The target is a putative transcriptional regulator from Methanosarcinaceae.

Target sequence: MSGKERLLEPEPYILPDMVMQKVHESMQENVTGLVDLFKVLSDPIRIHILKALEVQELCVCVLVEITDYKHSALSYHLKLLKGAGLVESTRNKNFQMYYLTDLGRSLLKNIESTFNQ

Starting minibinder: MLTEKDKELMKKYAKKSYEKYLKGLPTAQTFQDEGTWFAEYDEEYGVALVEFYDNEGDYVDELFFNEEELKALL

Predicted complex (target, then binder):
Amino acid sequence: MSGKERLLEPEPYILPDMVMQKVHESMQENVTGLVDLFKVLSDPIRIHILKALEVQELCVCVLVEITDYKHSALSYHLKLLKGAGLVESTRNKNFQMYYLTDLGRSLLKNIESTFNQ
Amino acid sequence: MLTEKDKELMKKYAKKSYEKYLKGLPTAQTFQDEGTWFAEYDEEYGVALVEFYDNEGDYVDELFFNEEELKALL
């Protein structure tokens, strides 16, 4: 048995107990809402809809005219964005008008400042 | 506002759009039944949309149906 070929194990990296507790507490934070929000944002069509609504509230009819997407696809994306709290709607006579919520506007502004610097 | 009768019509028209899809036909349809109903199945997302407009032409509401719900209607 050649014990000389066994390498010495490095010392374990040790954090002070208070730091370990803070790391534990940070990892215990509920992130489900944040993850769901990023899942909704992980689609170029939904990002484009948000950018359009940043300029002007719109109905599905206008989105259909300016894009190549089907009415059903745009309506479905708007439903997902609304369910995530990024857009809301109001009725204006014959039209369901969509607009950014405060959350949706703030999120888009932060994304633009972070990634377009 | 959708009544229970309106919701039953939503199911009927969602089923019709899905049946069109299963036959390889265009799925967008308009129906007249005390107002205007628009139905379309989107194969990319696996959902049917049904929209309802009242007799004045005003938007009332819409429902989405996923494939599990659509298959249950067949």

None of these binders has been made or tested, so all structures and effects on binding are predictions.

## Trial 1: D42P/E51V

Binder D42, on strand 2, lies against target K70 and A73 and hydrogen bonds to S72, while E51, on strand 3, hydrogen bonds to target H71. D42P/E51V is predicted to impair binding, and the variant cannot be placed reliably. Neither new side chain can hydrogen bond, and proline may distort the strand, so either change could be responsible.

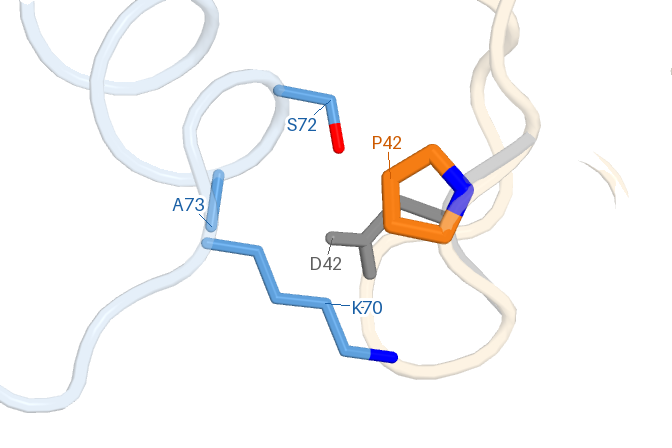
D42P beside target K70, S72 and A73, with the old side chain gray, the new one orange and target residues blue. Only one of the repeated predictions is pictured each time, with dashes for its possible hydrogen bonds; a bond that most other predictions lack is treated as absent in the text.

## Trial 2: F64D

On binder strand 4, F64 rests against S75, Y76 and K79 of a target helix. Aspartate here is predicted to be damaging and leaves the binding mode uncertain. Pairing with K79 might seem possible, but a small carboxylate probably cannot replace the ring's broad nonpolar surface.

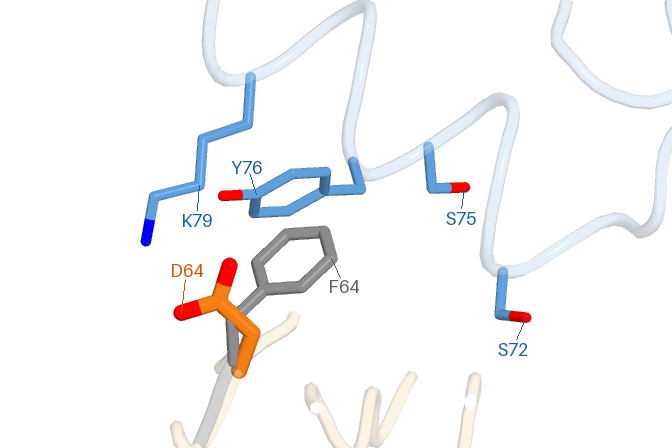
F64D overlaid on the earlier design's pose, with target S75, Y76 and K79.

## Trial 3: Y45I/Y59R/F64L

Binder Y45, in a loop, covers target A73, Y76 and H77 and hydrogen bonds to H77. Loop residue Y59 contacts target Q96 and makes a backbone hydrogen bond with R91, and F64 sits on the helix. Y45I/Y59R/F64L gives a predicted loss, with no dependable pose. Stripping out these rings probably costs packing, though their shares cannot be separated.

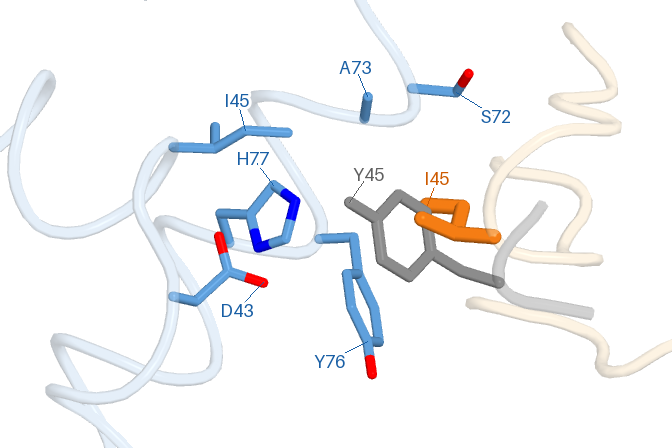
Y45I near target A73, Y76 and H77.

## Trial 4: L49M

Binder L49, on strand 3, touches target S72. L49M is predicted to be tolerated, with binding about the same. Methionine keeps that contact and reaches H71 too, suggesting room for a flexible hydrophobic chain but no reward for it. The starting design remains the running best.

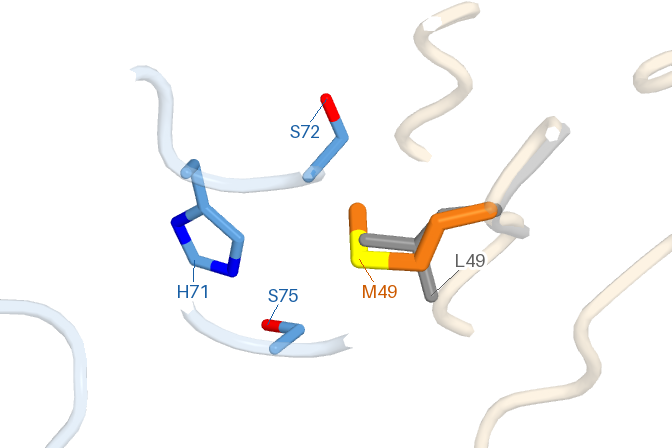
L49M with target H71, S72 and S75.

## Trial 5: E40S/Y45R/F64M

Binder E40, on strand 2, lies along target K70 and hydrogen bonds to both the side chain and backbone of S72. Y45 and F64 share target Y76. With E40S/Y45R/F64M the design is predicted to bind more weakly, and its placement becomes doubtful. Serine probably lacks glutamate's reach, and both rings around Y76 go as well, so no single cause stands out.

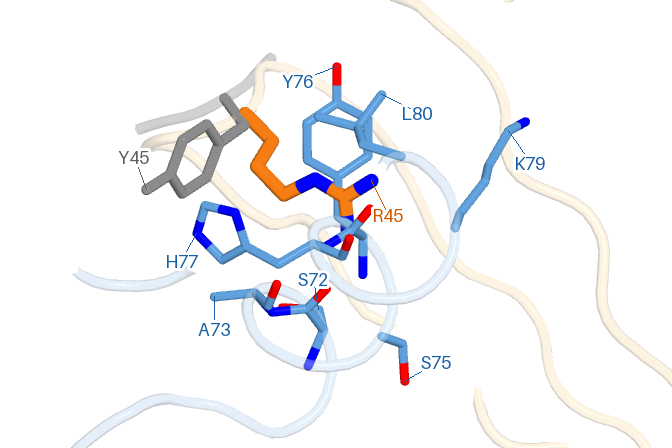
Y45R laid onto the earlier design's pose, near target A73, Y76 and H77.

## Trial 6: F64N

F64N puts a neutral amide where the binder's ring meets target S75, Y76 and K79. It is predicted to impair binding, and no trustworthy pose emerges. Aspartate's charge is therefore unlikely to be the whole story; both small polar residues give up nonpolar surface.

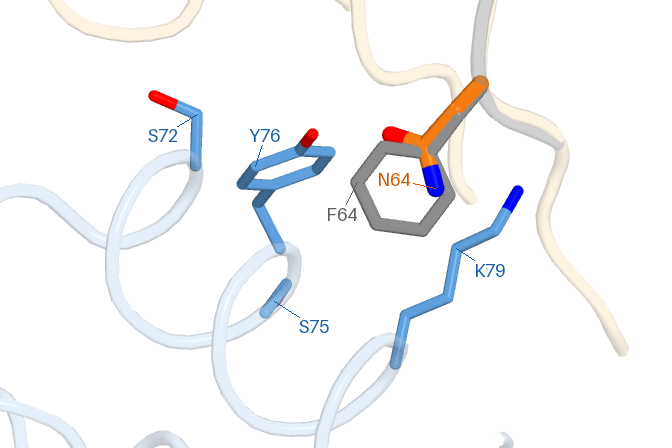
F64N superposed on the earlier design's pose, with target S75, Y76 and K79.

## Trial 7: F64Y

F64Y adds a hydroxyl to the same binder ring, against target S75, Y76 and K79. The result is a predicted loss, again without a reliable placement. Aromaticity alone seems insufficient. Taken with aspartate and asparagine, this suggests a site that suits phenylalanine's shape and accommodates polar groups poorly.

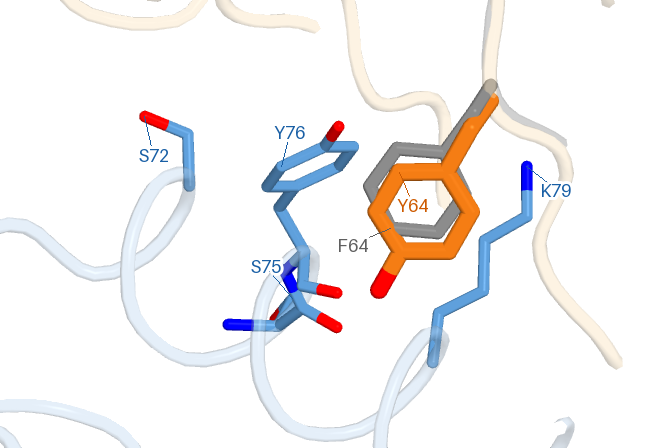
F64Y beside target S75, Y76 and K79.

## Trial 8: D58F

Binder D58, in a loop, leans against target K93. D58F is predicted to leave binding essentially unchanged and is not carried forward. Phenylalanine touches the same lysine, so this contact apparently does not need a negative charge.

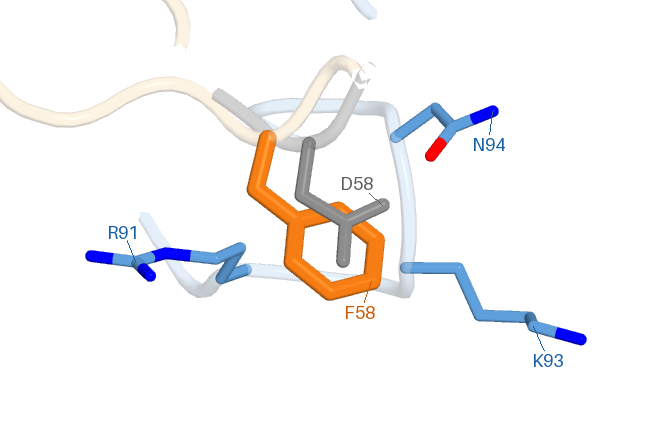
D58F with target R91, K93 and N94.

## Trial 9: Y53W/E62Q

Binder Y53, on strand 3, only grazes target N94, and E62, on strand 4, only grazes target Y98. Y53W/E62Q is predicted to improve binding greatly and becomes the running best. W53 settles against N94 and hydrogen bonds to its backbone, while binder Y59 gains contact with N94 and a hydrogen bond to Q96. Q62 stays marginal. The larger indole, with its NH donor, is the likelier explanation, but this trial does not isolate it.

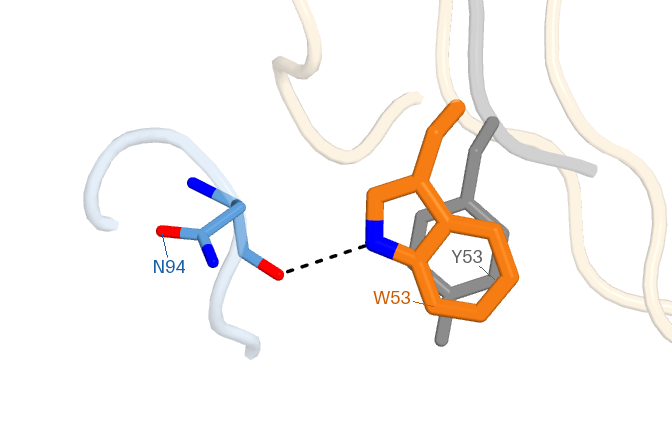
Y53W next to target N94.

## Trial 10: F38M/D42E/D61E

Binder F38, on strand 2, sits against target H71. D42 now has a salt bridge to K70 alongside its S72 hydrogen bond, and D61, on strand 4, just brushes target R91. F38M/D42E/D61E is predicted to be neutral overall, and the running best stands.

E42 keeps the bridge and hydrogen bond, and E61 forms a bridge to R91, but M38 nearly loses H71. Binder E40 also bridges to K70 while losing its bond to the S72 backbone, and binder E43 loses its K70 bridge. Gains and losses may simply cancel.

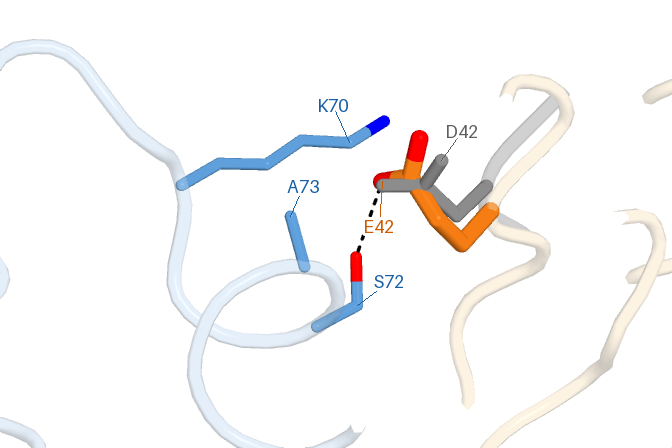
D42E with target K70, S72 and A73.

## Trial 11: W53R

Binder W53 lies against target N94 and hydrogen bonds to its backbone. W53R is predicted to be severely damaging. Arginine preserves the hydrogen bond but not the packing. Binder Y59 regains a backbone bond with R91, yet D42 loses its bond to S72 and E51 lets go of H71. A donor alone is evidently not enough; the broad indole may help seat the whole binder.

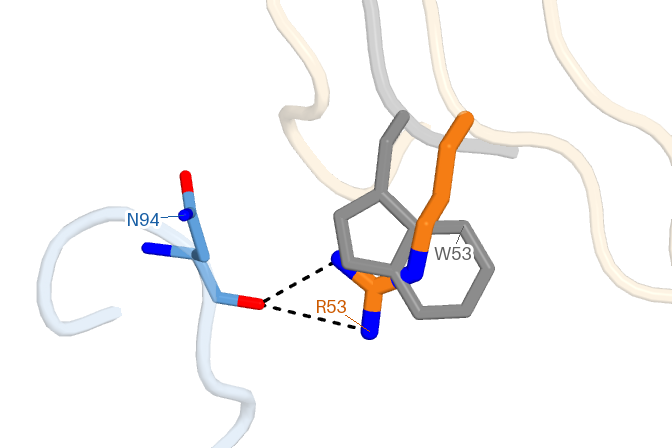
W53R beside target N94.

## Trial 12: E40N/E43D/E51P

Binder E40 hydrogen bonds to target S72, loop residue E43 forms a salt bridge with K70, and E51 hydrogen bonds to H71. E40N/E43D/E51P brings a large predicted loss, and the pose is no longer credible. Shorter side chains may fall short of their partners, and proline could disrupt strand 3, but the effects are confounded.

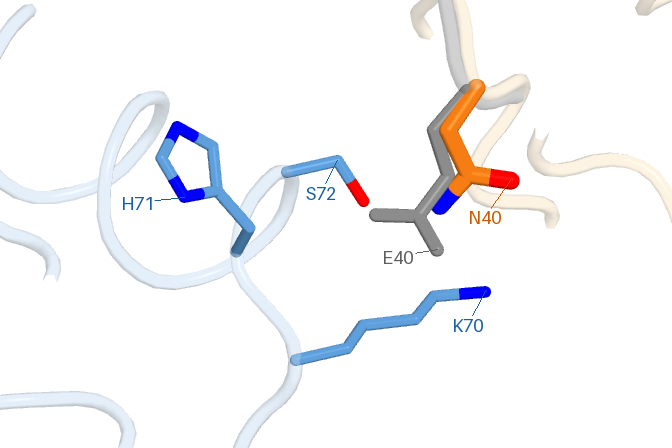
E40N overlaid on the earlier design's pose, with target K70, H71 and S72.

## Trial 13: L49F/D58N/F64L

Binder L49 now touches target S72 and S75, D58 touches K93, and F64 covers S75, Y76 and K79. The L49F/D58N/F64L variant is predicted to bind far more weakly and cannot be positioned with confidence. Since position 58 accepted phenylalanine earlier, suspicion falls on crowding at 49 or the missing ring at 64.

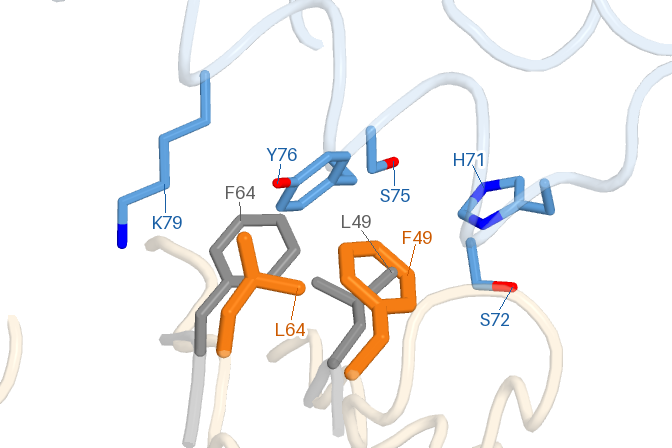
F64L and L49F along target H71, S72, S75, Y76 and K79.

## Trial 14: E40H/D42Q/D58E

Binder E40 and D42 both contact target K70 and hydrogen bond to S72, while D58 meets K93. E40H/D42Q/D58E is predicted to impair binding sharply, leaving no well-defined pose. Removing both carboxylates beside the lysine is a plausible cause, particularly as S72 lies near the start of a helix, where negative charge is often favorable. The individual changes remain unresolved.

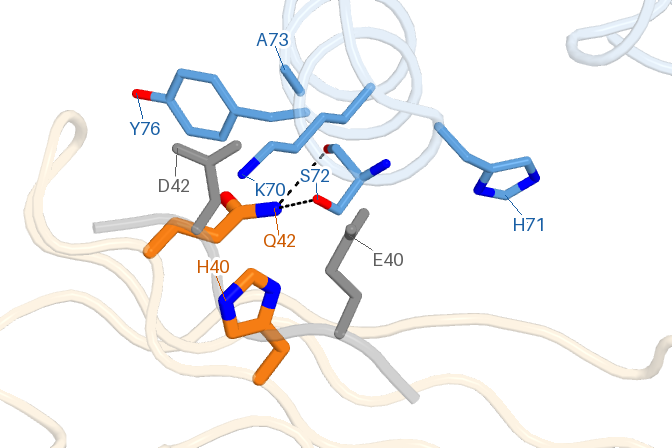
D42Q and E40H near target K70, H71, S72 and A73.

## Trial 15: M1G/W37Y/G57Y

Binder M1, at the N-terminus, and W37, on strand 2, make no lasting contact with the target, and loop residue G57 only skims target K93 and N94. M1G/W37Y/G57Y is predicted to be advantageous and becomes the running best. Y57 rests against N94, while binder D58 loses K93 and G1 and Y37 stay out of contact. Another ring on this target loop could explain the result, though indirect effects of the other changes are possible.

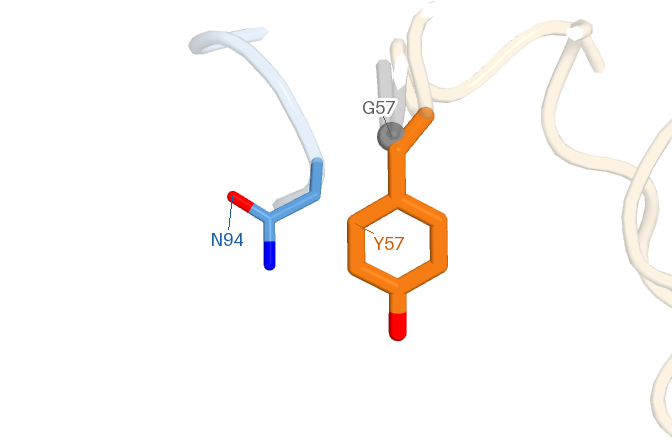
G57Y beside target N94.

## Trial 16: Y45F

Binder Y45 covers target A73, Y76 and H77, with a hydrogen bond to H77. Y45F yields a predicted gain and is carried forward as the running best. The ring keeps its contacts, although the H77 bond goes, as does a bond from binder D42 to the A73 backbone. The contacts alone do not explain the gain; perhaps burying the hydroxyl costs more than its hydrogen bond repays.

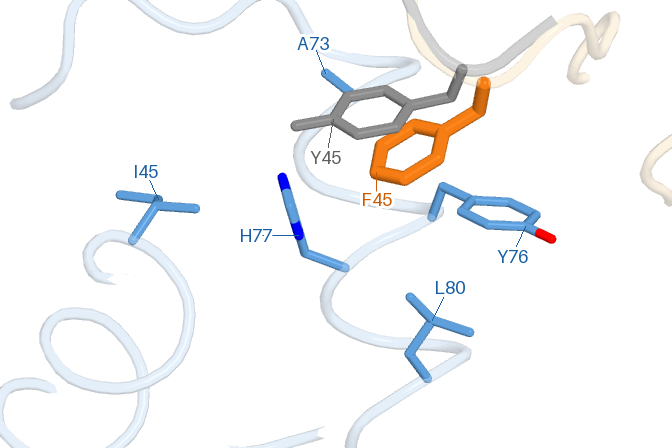
Y45F among target A73, Y76, H77 and L80.

## Trial 17: E51H

Binder E51 lies against target H71 and hydrogen bonds to it. With E51H, the design is predicted to bind more weakly. Histidine retains both interactions, and the only contact lost is between binder D42 and target K70, so the reason is unclear. A carboxylate may be the better partner for H71 on this rather basic surface.

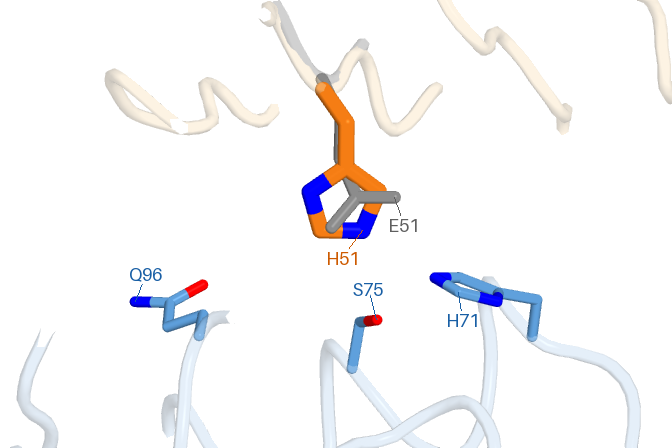
E51H with target H71, S75 and Q96.

## Trial 18: F45N/W53Y/Y57G

Binder F45 covers target A73, Y76 and H77, while W53 and Y57 both lie against N94, W53 also bonding to its backbone. F45N/W53Y/Y57G is predicted to be damaging and is not kept. N45 holds only Y76, Y53 touches N94 without the hydrogen bond, and G57 scarcely reaches it. Binder D42 loses its K70 packing and S72 bond, although E43 regains a bridge to K70. Reduced coverage of both helix and loop probably contributes.

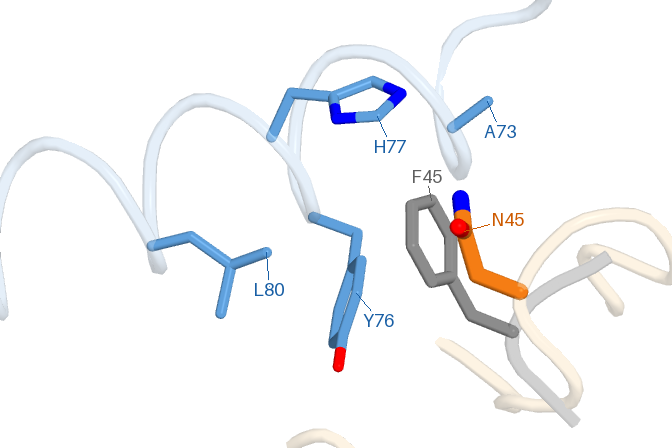
F45N near target A73, Y76, H77 and L80.

## The final design and what the target favors

The best design overall comes from trial 16 and carries M1G/W37Y/Y45F/Y53W/G57Y/E62Q. It is predicted to bind far more tightly than the starting design, with a confidently modelled interface.

Final sequence: GLTEKDKELMKKYAKKSYEKYLKGLPTAQTFQDEGTYFAEYDEEFGVALVEFWDNEYDYVDQLFFNEEELKALL

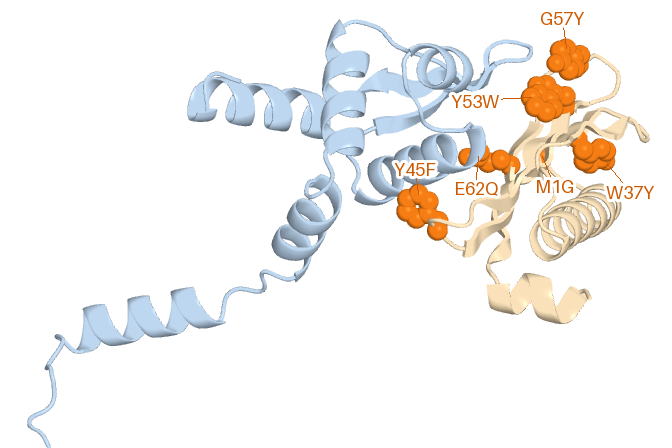
The final complex, with the target pale blue, the binder pale orange and the side chains that differ from the start as orange spheres.

Around target Y76, the predictions favor nonpolar rings, with phenylalanine at binder positions 45 and 64 and V47 also against that tyrosine. Phenylalanine does better than tyrosine at both positions, each in a single change. Nearby, position 49 takes leucine or methionine against target S72.

At target K70, H71 and S72, they favor acidic side chains at binder positions 40, 42 and 51, with F38 against H71. Glutamate appears acceptable at 42, whereas histidine is a poorer choice at 51. The evidence for 40 and 42 comes only from combined changes.

At the target hairpin around N94, they favor large aromatics. Tryptophan at binder position 53 offers both surface and a hydrogen bond, Y57 adds packing, and Y59 spans R91 to Q96, supported by backbone bonds from Y59 to K93 and V60 to R91. Position 58 looks permissive.

The predictions argue against polar groups at binder positions 45 and 64, arginine at 53 and, less directly, removing the acids near target K70 or putting proline in the contacting strands. They favor well-fitted packing over simply collecting hydrogen bonds and salt bridges.